# A nanobody against an N-acetyltransferase, mutation by mutation

The starting design was a 120-residue nanobody (VHH) modelled in complex with an N-acetyltransferase from Actinomycetota. All structures and effects described here came from a model's prediction and rating of the interface, not from measurement.

Target sequence: MSQQITDNAGQGRYEIREDGALAGFAEYRLDAGSIVFTHTEVDPAFEGKGVGSALARGALDDVRSRDLSVVPQCPFIKAWIDRHPDYQDLLA

Starting nanobody: QVQLVESGGGMVQPGGSLRLSCAASGFTFSGYLMSWVRRAPGKGPEWVSTIDHNGETISYADSVKGRFTISRDNAKNTLYLQMNSLKPEDTALYYCATVTFEGDGEYLHWGQGTQVTVSS

Residues are numbered sequentially along each chain, without an antibody numbering scheme.

Much of the nanobody's binding surface lay against the target helix that runs from P75 to R83. Binder S35, V37 and A97 surrounded target P75, while L33 in CDR1 rested on target K78 and A79. From CDR3, V99 met target F76 and A79, and F101 met target A79 and R83.

Farther along CDR3, E106 reached between target F76 and S53, which belongs to a second helix, and Y107 lay against the target loop at E47 and G48. The framework also took part, with P45 on target H39 and W47 on target Q73. Each candidate below carried one mutation, made in the best design so far and compared with it.

## Candidate 1: S35→I

The CDR1 mutation S35→I was predicted to be harmful. The small serine had fitted against target P75, and with isoleucine the nanobody could no longer be placed reliably. Although a hydrophobic side chain can suit a proline ring, there may have been too little room here for a larger, branched one. Serine was kept.

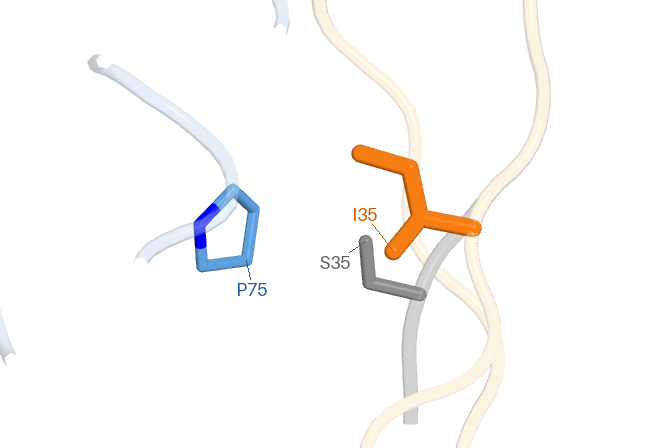
Binder S35→I beside target P75, with the old side chain in gray, the new one in orange and the target in blue. Only one of the repeated predictions is pictured each time, with dashes for its possible hydrogen bonds; some don't hold up in repeat predictions, and the text doesn't count them.

## Candidate 2: E106→N

With E106→N in CDR3, the design ranked worse. Glutamate had hydrogen-bonded to both the side chain and the backbone of target S53 and had lain against target F76. The mutant's position was too uncertain for its contacts to be read. Asparagine, shorter but still polar, may have covered this partly nonpolar surface less well, and it was not adopted.

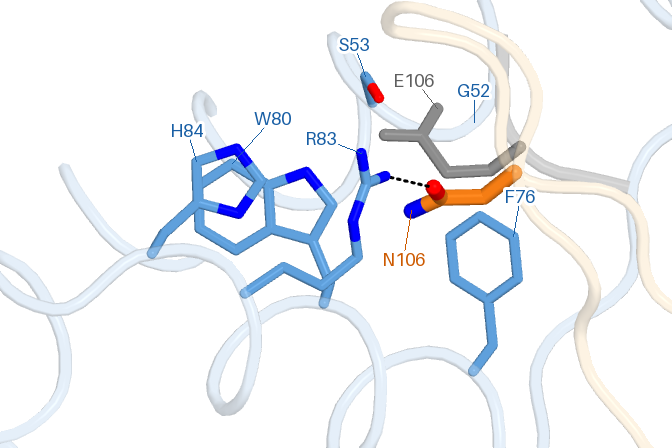
Binder E106→N among target G52, S53, F76, W80, R83 and H84.

## Candidate 3: D52→N

D52→N, in CDR2, was predicted to destabilize the complex and was dropped. The mutation removed a negative charge with little change in shape, and it left no dependable docking arrangement. Because the aspartate had made no consistent contact with the target, the contacts do not explain this result.

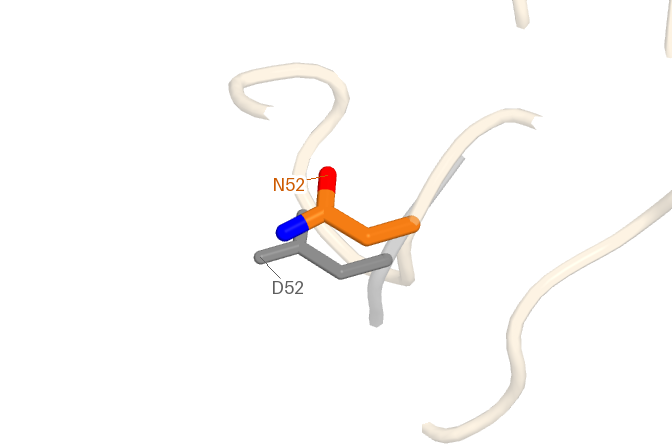
Binder D52→N, with no target residue near enough to be drawn.

## Candidate 4: F101→E

The CDR3 mutation F101→E was predicted to be severely damaging. The phenyl ring had rested on target A79 and R83, where a methyl group and the long aliphatic stem of an arginine offer nonpolar surface. With glutamate, the model settled on no convincing complex. A possible salt bridge to target R83 seems to have been a poor substitute for a broad hydrophobic ring, so phenylalanine stayed.

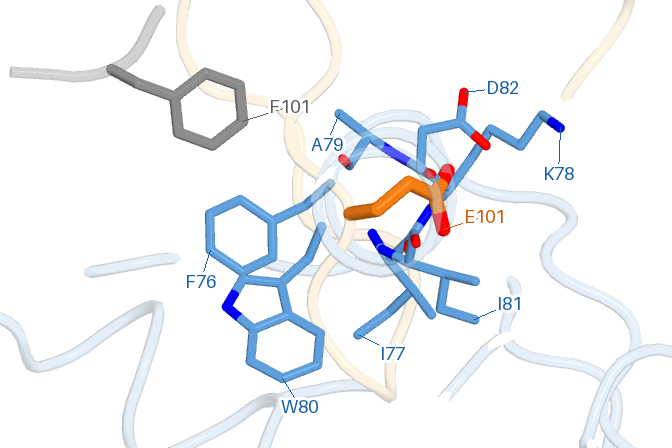
Binder F101→E, laid onto the earlier design's pose, beside target residues F76 through D82.

## Candidate 5: V99→F

V99→F, also in CDR3, ranked worse than the starting design and was set aside. Valine had been tucked against target F76 and A79, whereas the mutant had no well-defined placement. An aromatic ring might look like a natural partner for target F76, but the space against this helix probably suited a more compact side chain.

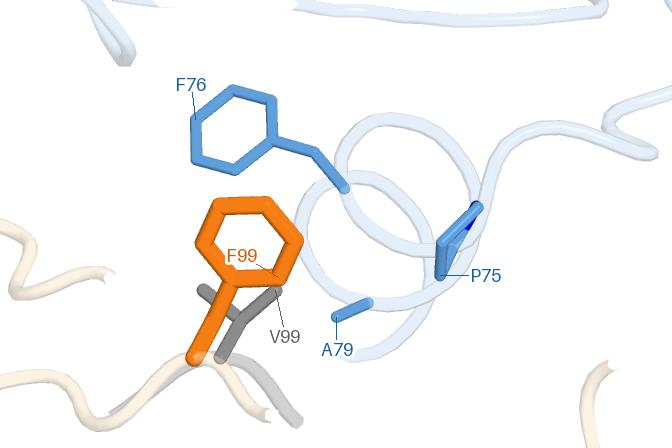
Binder V99→F next to target P75, F76 and A79.

## Candidate 6: L33→Y

In CDR1, L33→Y was predicted to be harmful. Leucine had covered target K78 and A79, a reasonable match for the lysine's carbon chain and the alanine's methyl group. The tyrosine variant gave no trustworthy set of contacts. Its longer, more rigid side chain may have fitted the helix poorly, and the starting design remained the best design so far.

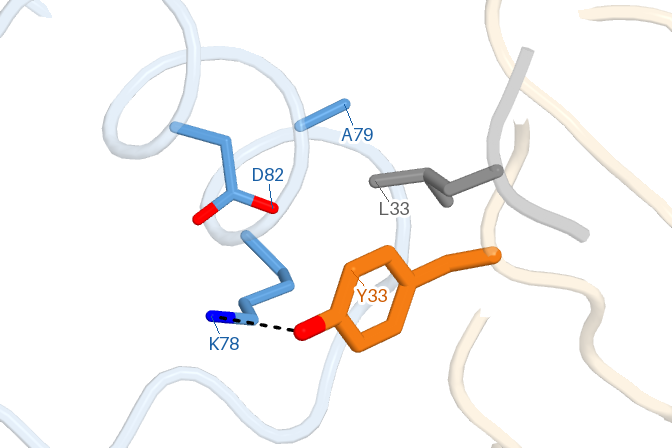
Binder L33→Y facing target K78, A79 and D82.

## Candidate 7: E106→P

E106→P in CDR3 was predicted to be strongly advantageous. The glutamate's hydrogen bonds to target S53 disappeared, but proline kept contact with target S53 and F76 and added G52 and W80. Its ring thus sat against both target helices, on a patch with considerable aromatic character.

The interface shifted elsewhere too. Binder W47 gained a hydrogen bond to the backbone of target Q73, and binder V99 moved from target F76 to P75. Binder D104 came against target G48, which binder Y107 no longer touched.

A compact nonpolar ring plausibly suited this patch better than either glutamate or asparagine. Proline also restricts the backbone and may have held CDR3 in a favorable shape. This candidate became the best design so far, and P106 was carried forward.

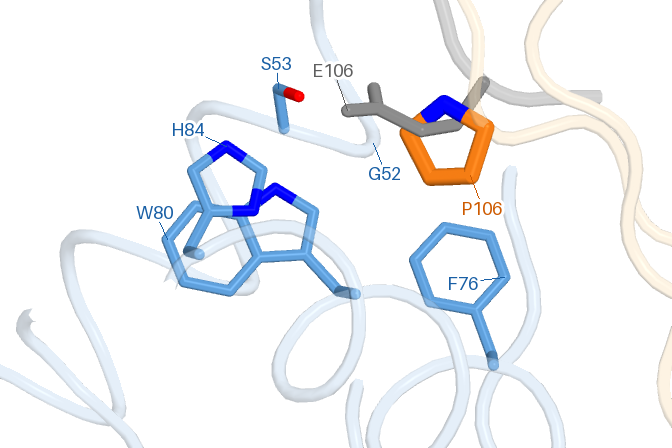
Binder E106→P with target G52, S53, F76, W80 and H84.

## Candidate 8: G105→D

Added next to P106, the CDR3 mutation G105→D was predicted to stabilize the complex. In the preceding design, the glycine's backbone had hydrogen-bonded to target S53. Aspartate instead lay against target G50, in the loop leading into that helix, and hydrogen-bonded to its backbone.

Nearby, binder D104 gave up its contact with target G48 and gained a hydrogen bond to target S53, while binder Y107 gained one to the backbone of G48. A glycine-rich loop leaves its backbone accessible to polar partners, so the gain may have come from this rearranged network as a whole. The design with both D105 and P106 became the best design so far.

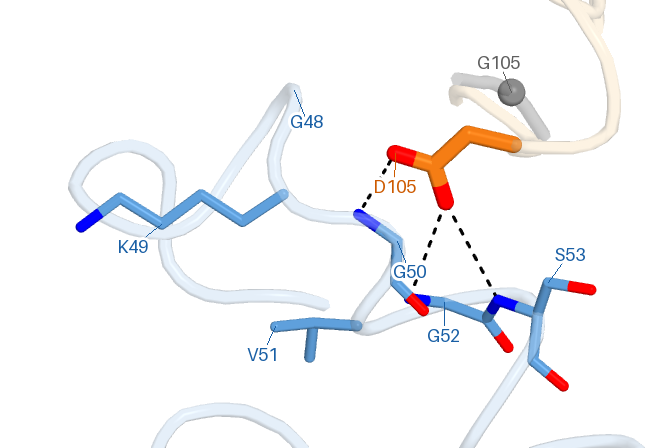
Binder G105→D along the target segment from G48 to S53.

## Candidate 9: G31→D

G31→D in CDR1 was predicted to be harmless, leaving the ranking about the same. Neither glycine nor aspartate made a lasting contact with the target, so the added charge probably lay outside the working interface. With no advantage to offer, the mutation was not carried forward.

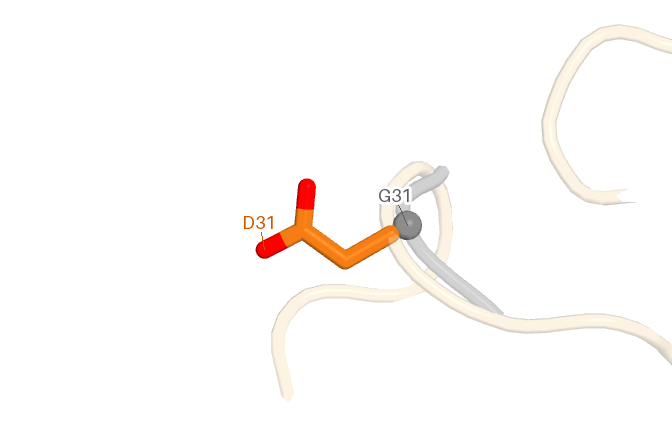
Binder G31→D, shown without target residues because none lies close enough.

## Candidate 10: Y107→S

The CDR3 mutation Y107→S was predicted to be tolerated, with no clear gain or loss. Tyrosine had leaned on target E47 and hydrogen-bonded to the backbone of target G48. Serine held no regular contact, and the bond from binder D105 to the backbone of target G50 was lost as well.

These loop contacts therefore appeared dispensable, which also cautions against crediting the benefit of G105→D to its own hydrogen bond alone. The best design so far retained tyrosine.

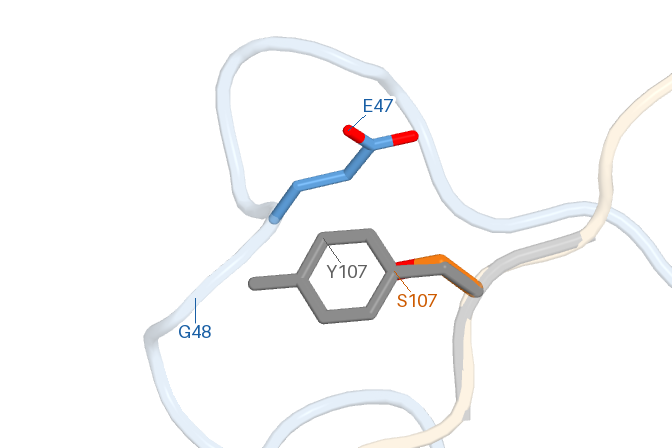
Binder Y107→S near target E47 and G48.

## Candidate 11: Y107→T

Y107→T ranked about level with the best design so far and did not replace it. Threonine only grazed target E47 and lacked the tyrosine's hydrogen bond to target G48. Together with the serine variant, this suggested that position 107 did not need an aromatic ring, even though the ring made contacts in the model.

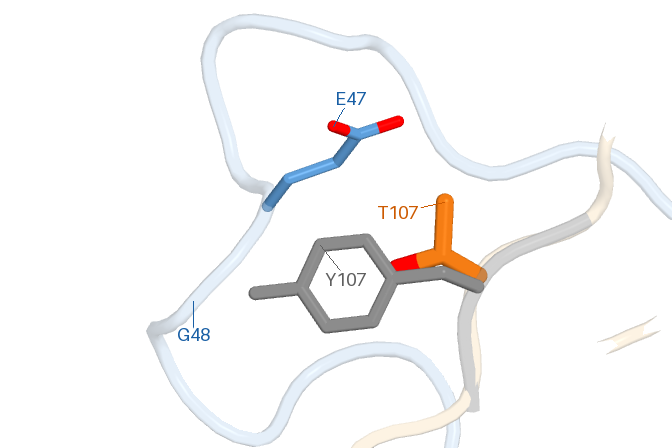
Binder Y107→T alongside target E47 and G48.

## Candidate 12: L108→E

L108→E, toward the end of CDR3, was predicted to destabilize the complex greatly and was rejected. Leucine had only brushed target T40, P75 and F76, yet with glutamate the nanobody had no credible position on the target.

Such light contacts do not by themselves account for so large an effect. One possibility is that a carboxylate was costly in these mostly nonpolar surroundings; another is that leucine supported the shape of CDR3.

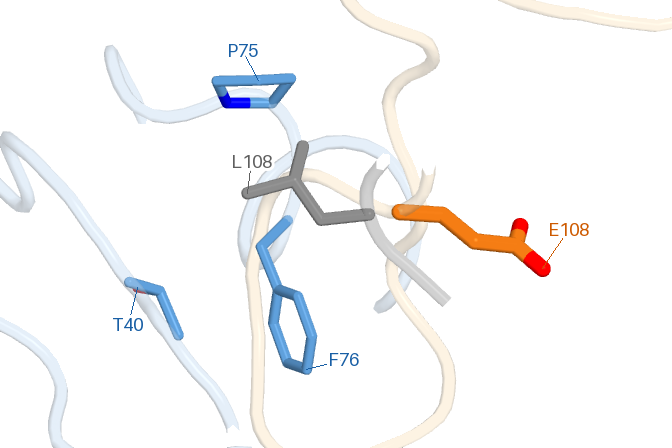
Binder L108→E, superimposed on the earlier design's pose, with target T40, P75 and F76.

## Candidate 13: V99→I

The conservative CDR3 mutation V99→I ranked worse. Isoleucine preserved the valine's contacts with target P75 and A79 and also reached target F76, but touching more of the target did not mean a better fit. Since phenylalanine had also been unfavorable here, even one extra carbon may have crowded the helix or nearby binder residues. Valine was retained.

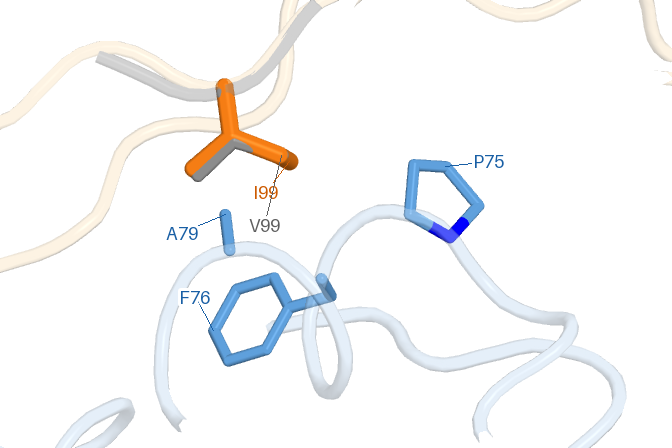
Binder V99→I against target P75, F76 and A79.

## Candidate 14: G103→E

G103→E in CDR3 was predicted to be very harmful. Glycine had used its backbone to hydrogen-bond with target R83, and the mutant complex was too poorly defined to show what replaced that bond. Glycine can adopt backbone angles and fit into spaces that other residues cannot, so a side chain here may have distorted the loop or collided with the target. The mutation was discarded.

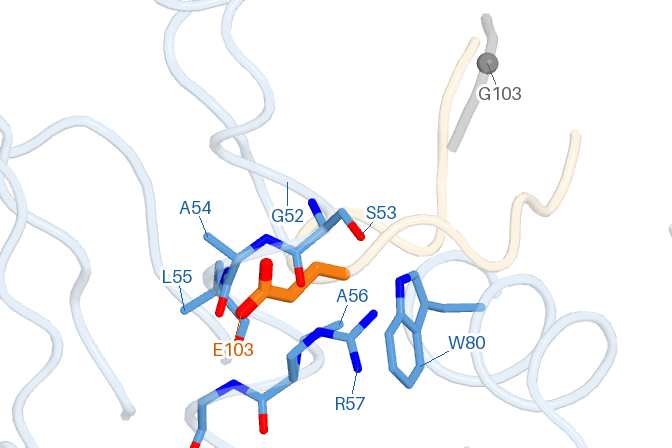
Binder G103→E, overlaid on the earlier design's pose, with target G52 through G58 and W80.

## Candidate 15: F101→V

With F101→V, the design ranked far worse. In the best design so far, this CDR3 phenylalanine spanned target A79, W80 and R83, whereas the valine variant could not be docked with any assurance. Valine is hydrophobic but short, and it probably could not cover the same stretch of helix. Nonpolar character alone seemed insufficient, and F101 remained.

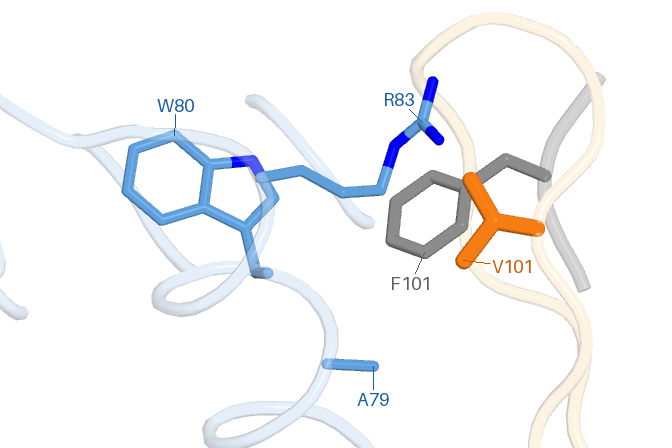
Binder F101→V beside target A79, W80 and R83.

## Candidate 16: F101→Y

F101→Y was predicted to be damaging, though less so than valine, and was not kept. Tyrosine still lay against target R83, but it exchanged the phenylalanine's packing against target A79 and W80 for hydrogen bonds to their backbones.

Backbone groups in a helix are largely paired already, so the hydroxyl may have gained little while displacing the ring. Taken together, glutamate, valine and tyrosine pointed to a preference for a large, wholly nonpolar side chain.

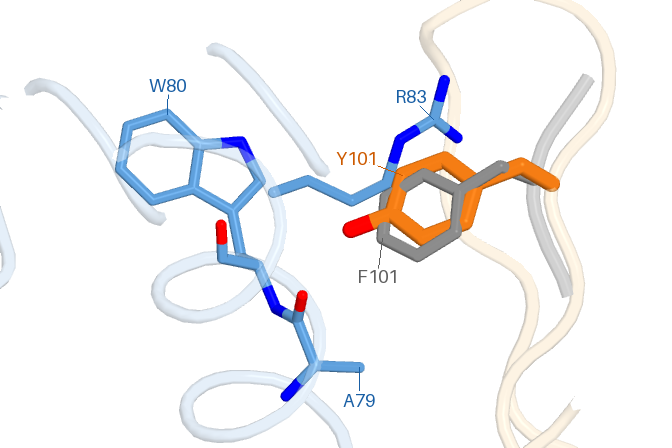
Binder F101→Y with target A79, W80 and R83 around it.

## The final design

The best design overall was candidate 8, which combined E106→P and G105→D. It ranked far better than the start, and its interface was predicted with moderate confidence.

Final nanobody: QVQLVESGGGMVQPGGSLRLSCAASGFTFSGYLMSWVRRAPGKGPEWVSTIDHNGETISYADSVKGRFTISRDNAKNTLYLQMNSLKPEDTALYYCATVTFEGDDPYLHWGQGTQVTVSS

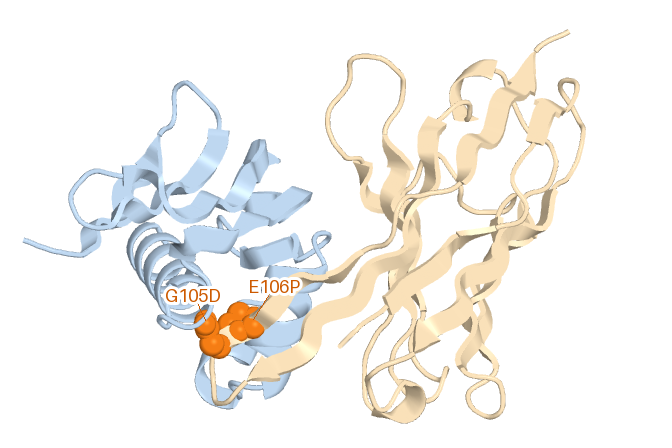
The whole final complex, with the target in pale blue, the binder in pale orange and the changed side chains, D105 and P106, as orange spheres.

## What this target wants from a binder

The predictions favored a close, largely nonpolar fit along the target helix from P75 to R83. On the binder, that meant leucine at 33, a small serine at 35, a compact valine at 99 and phenylalanine at 101, with framework P45, W47 and W110 meeting target H39 and Q73 nearby. The largest predicted gain came from proline at 106, set against target G52, S53, F76 and W80.

Beside this core, the predictions favored glycine at binder 103 and aspartate at 105, in a CDR3 segment that hydrogen-bonded to target G50, S53, R83 and H84. Binder positions 31 and 107 accepted the mutations tried and appeared to offer the most freedom.

The predictions argued against extra bulk at binder 33, 35 and 99, against glutamate at 101, 103 and 108, and against shrinking F101 or giving it a hydroxyl. Asparagine was disfavored at binder 106 and, for reasons the contacts did not reveal, at 52. On this target, matching the size and polarity of each site appeared to matter more than adding contacts.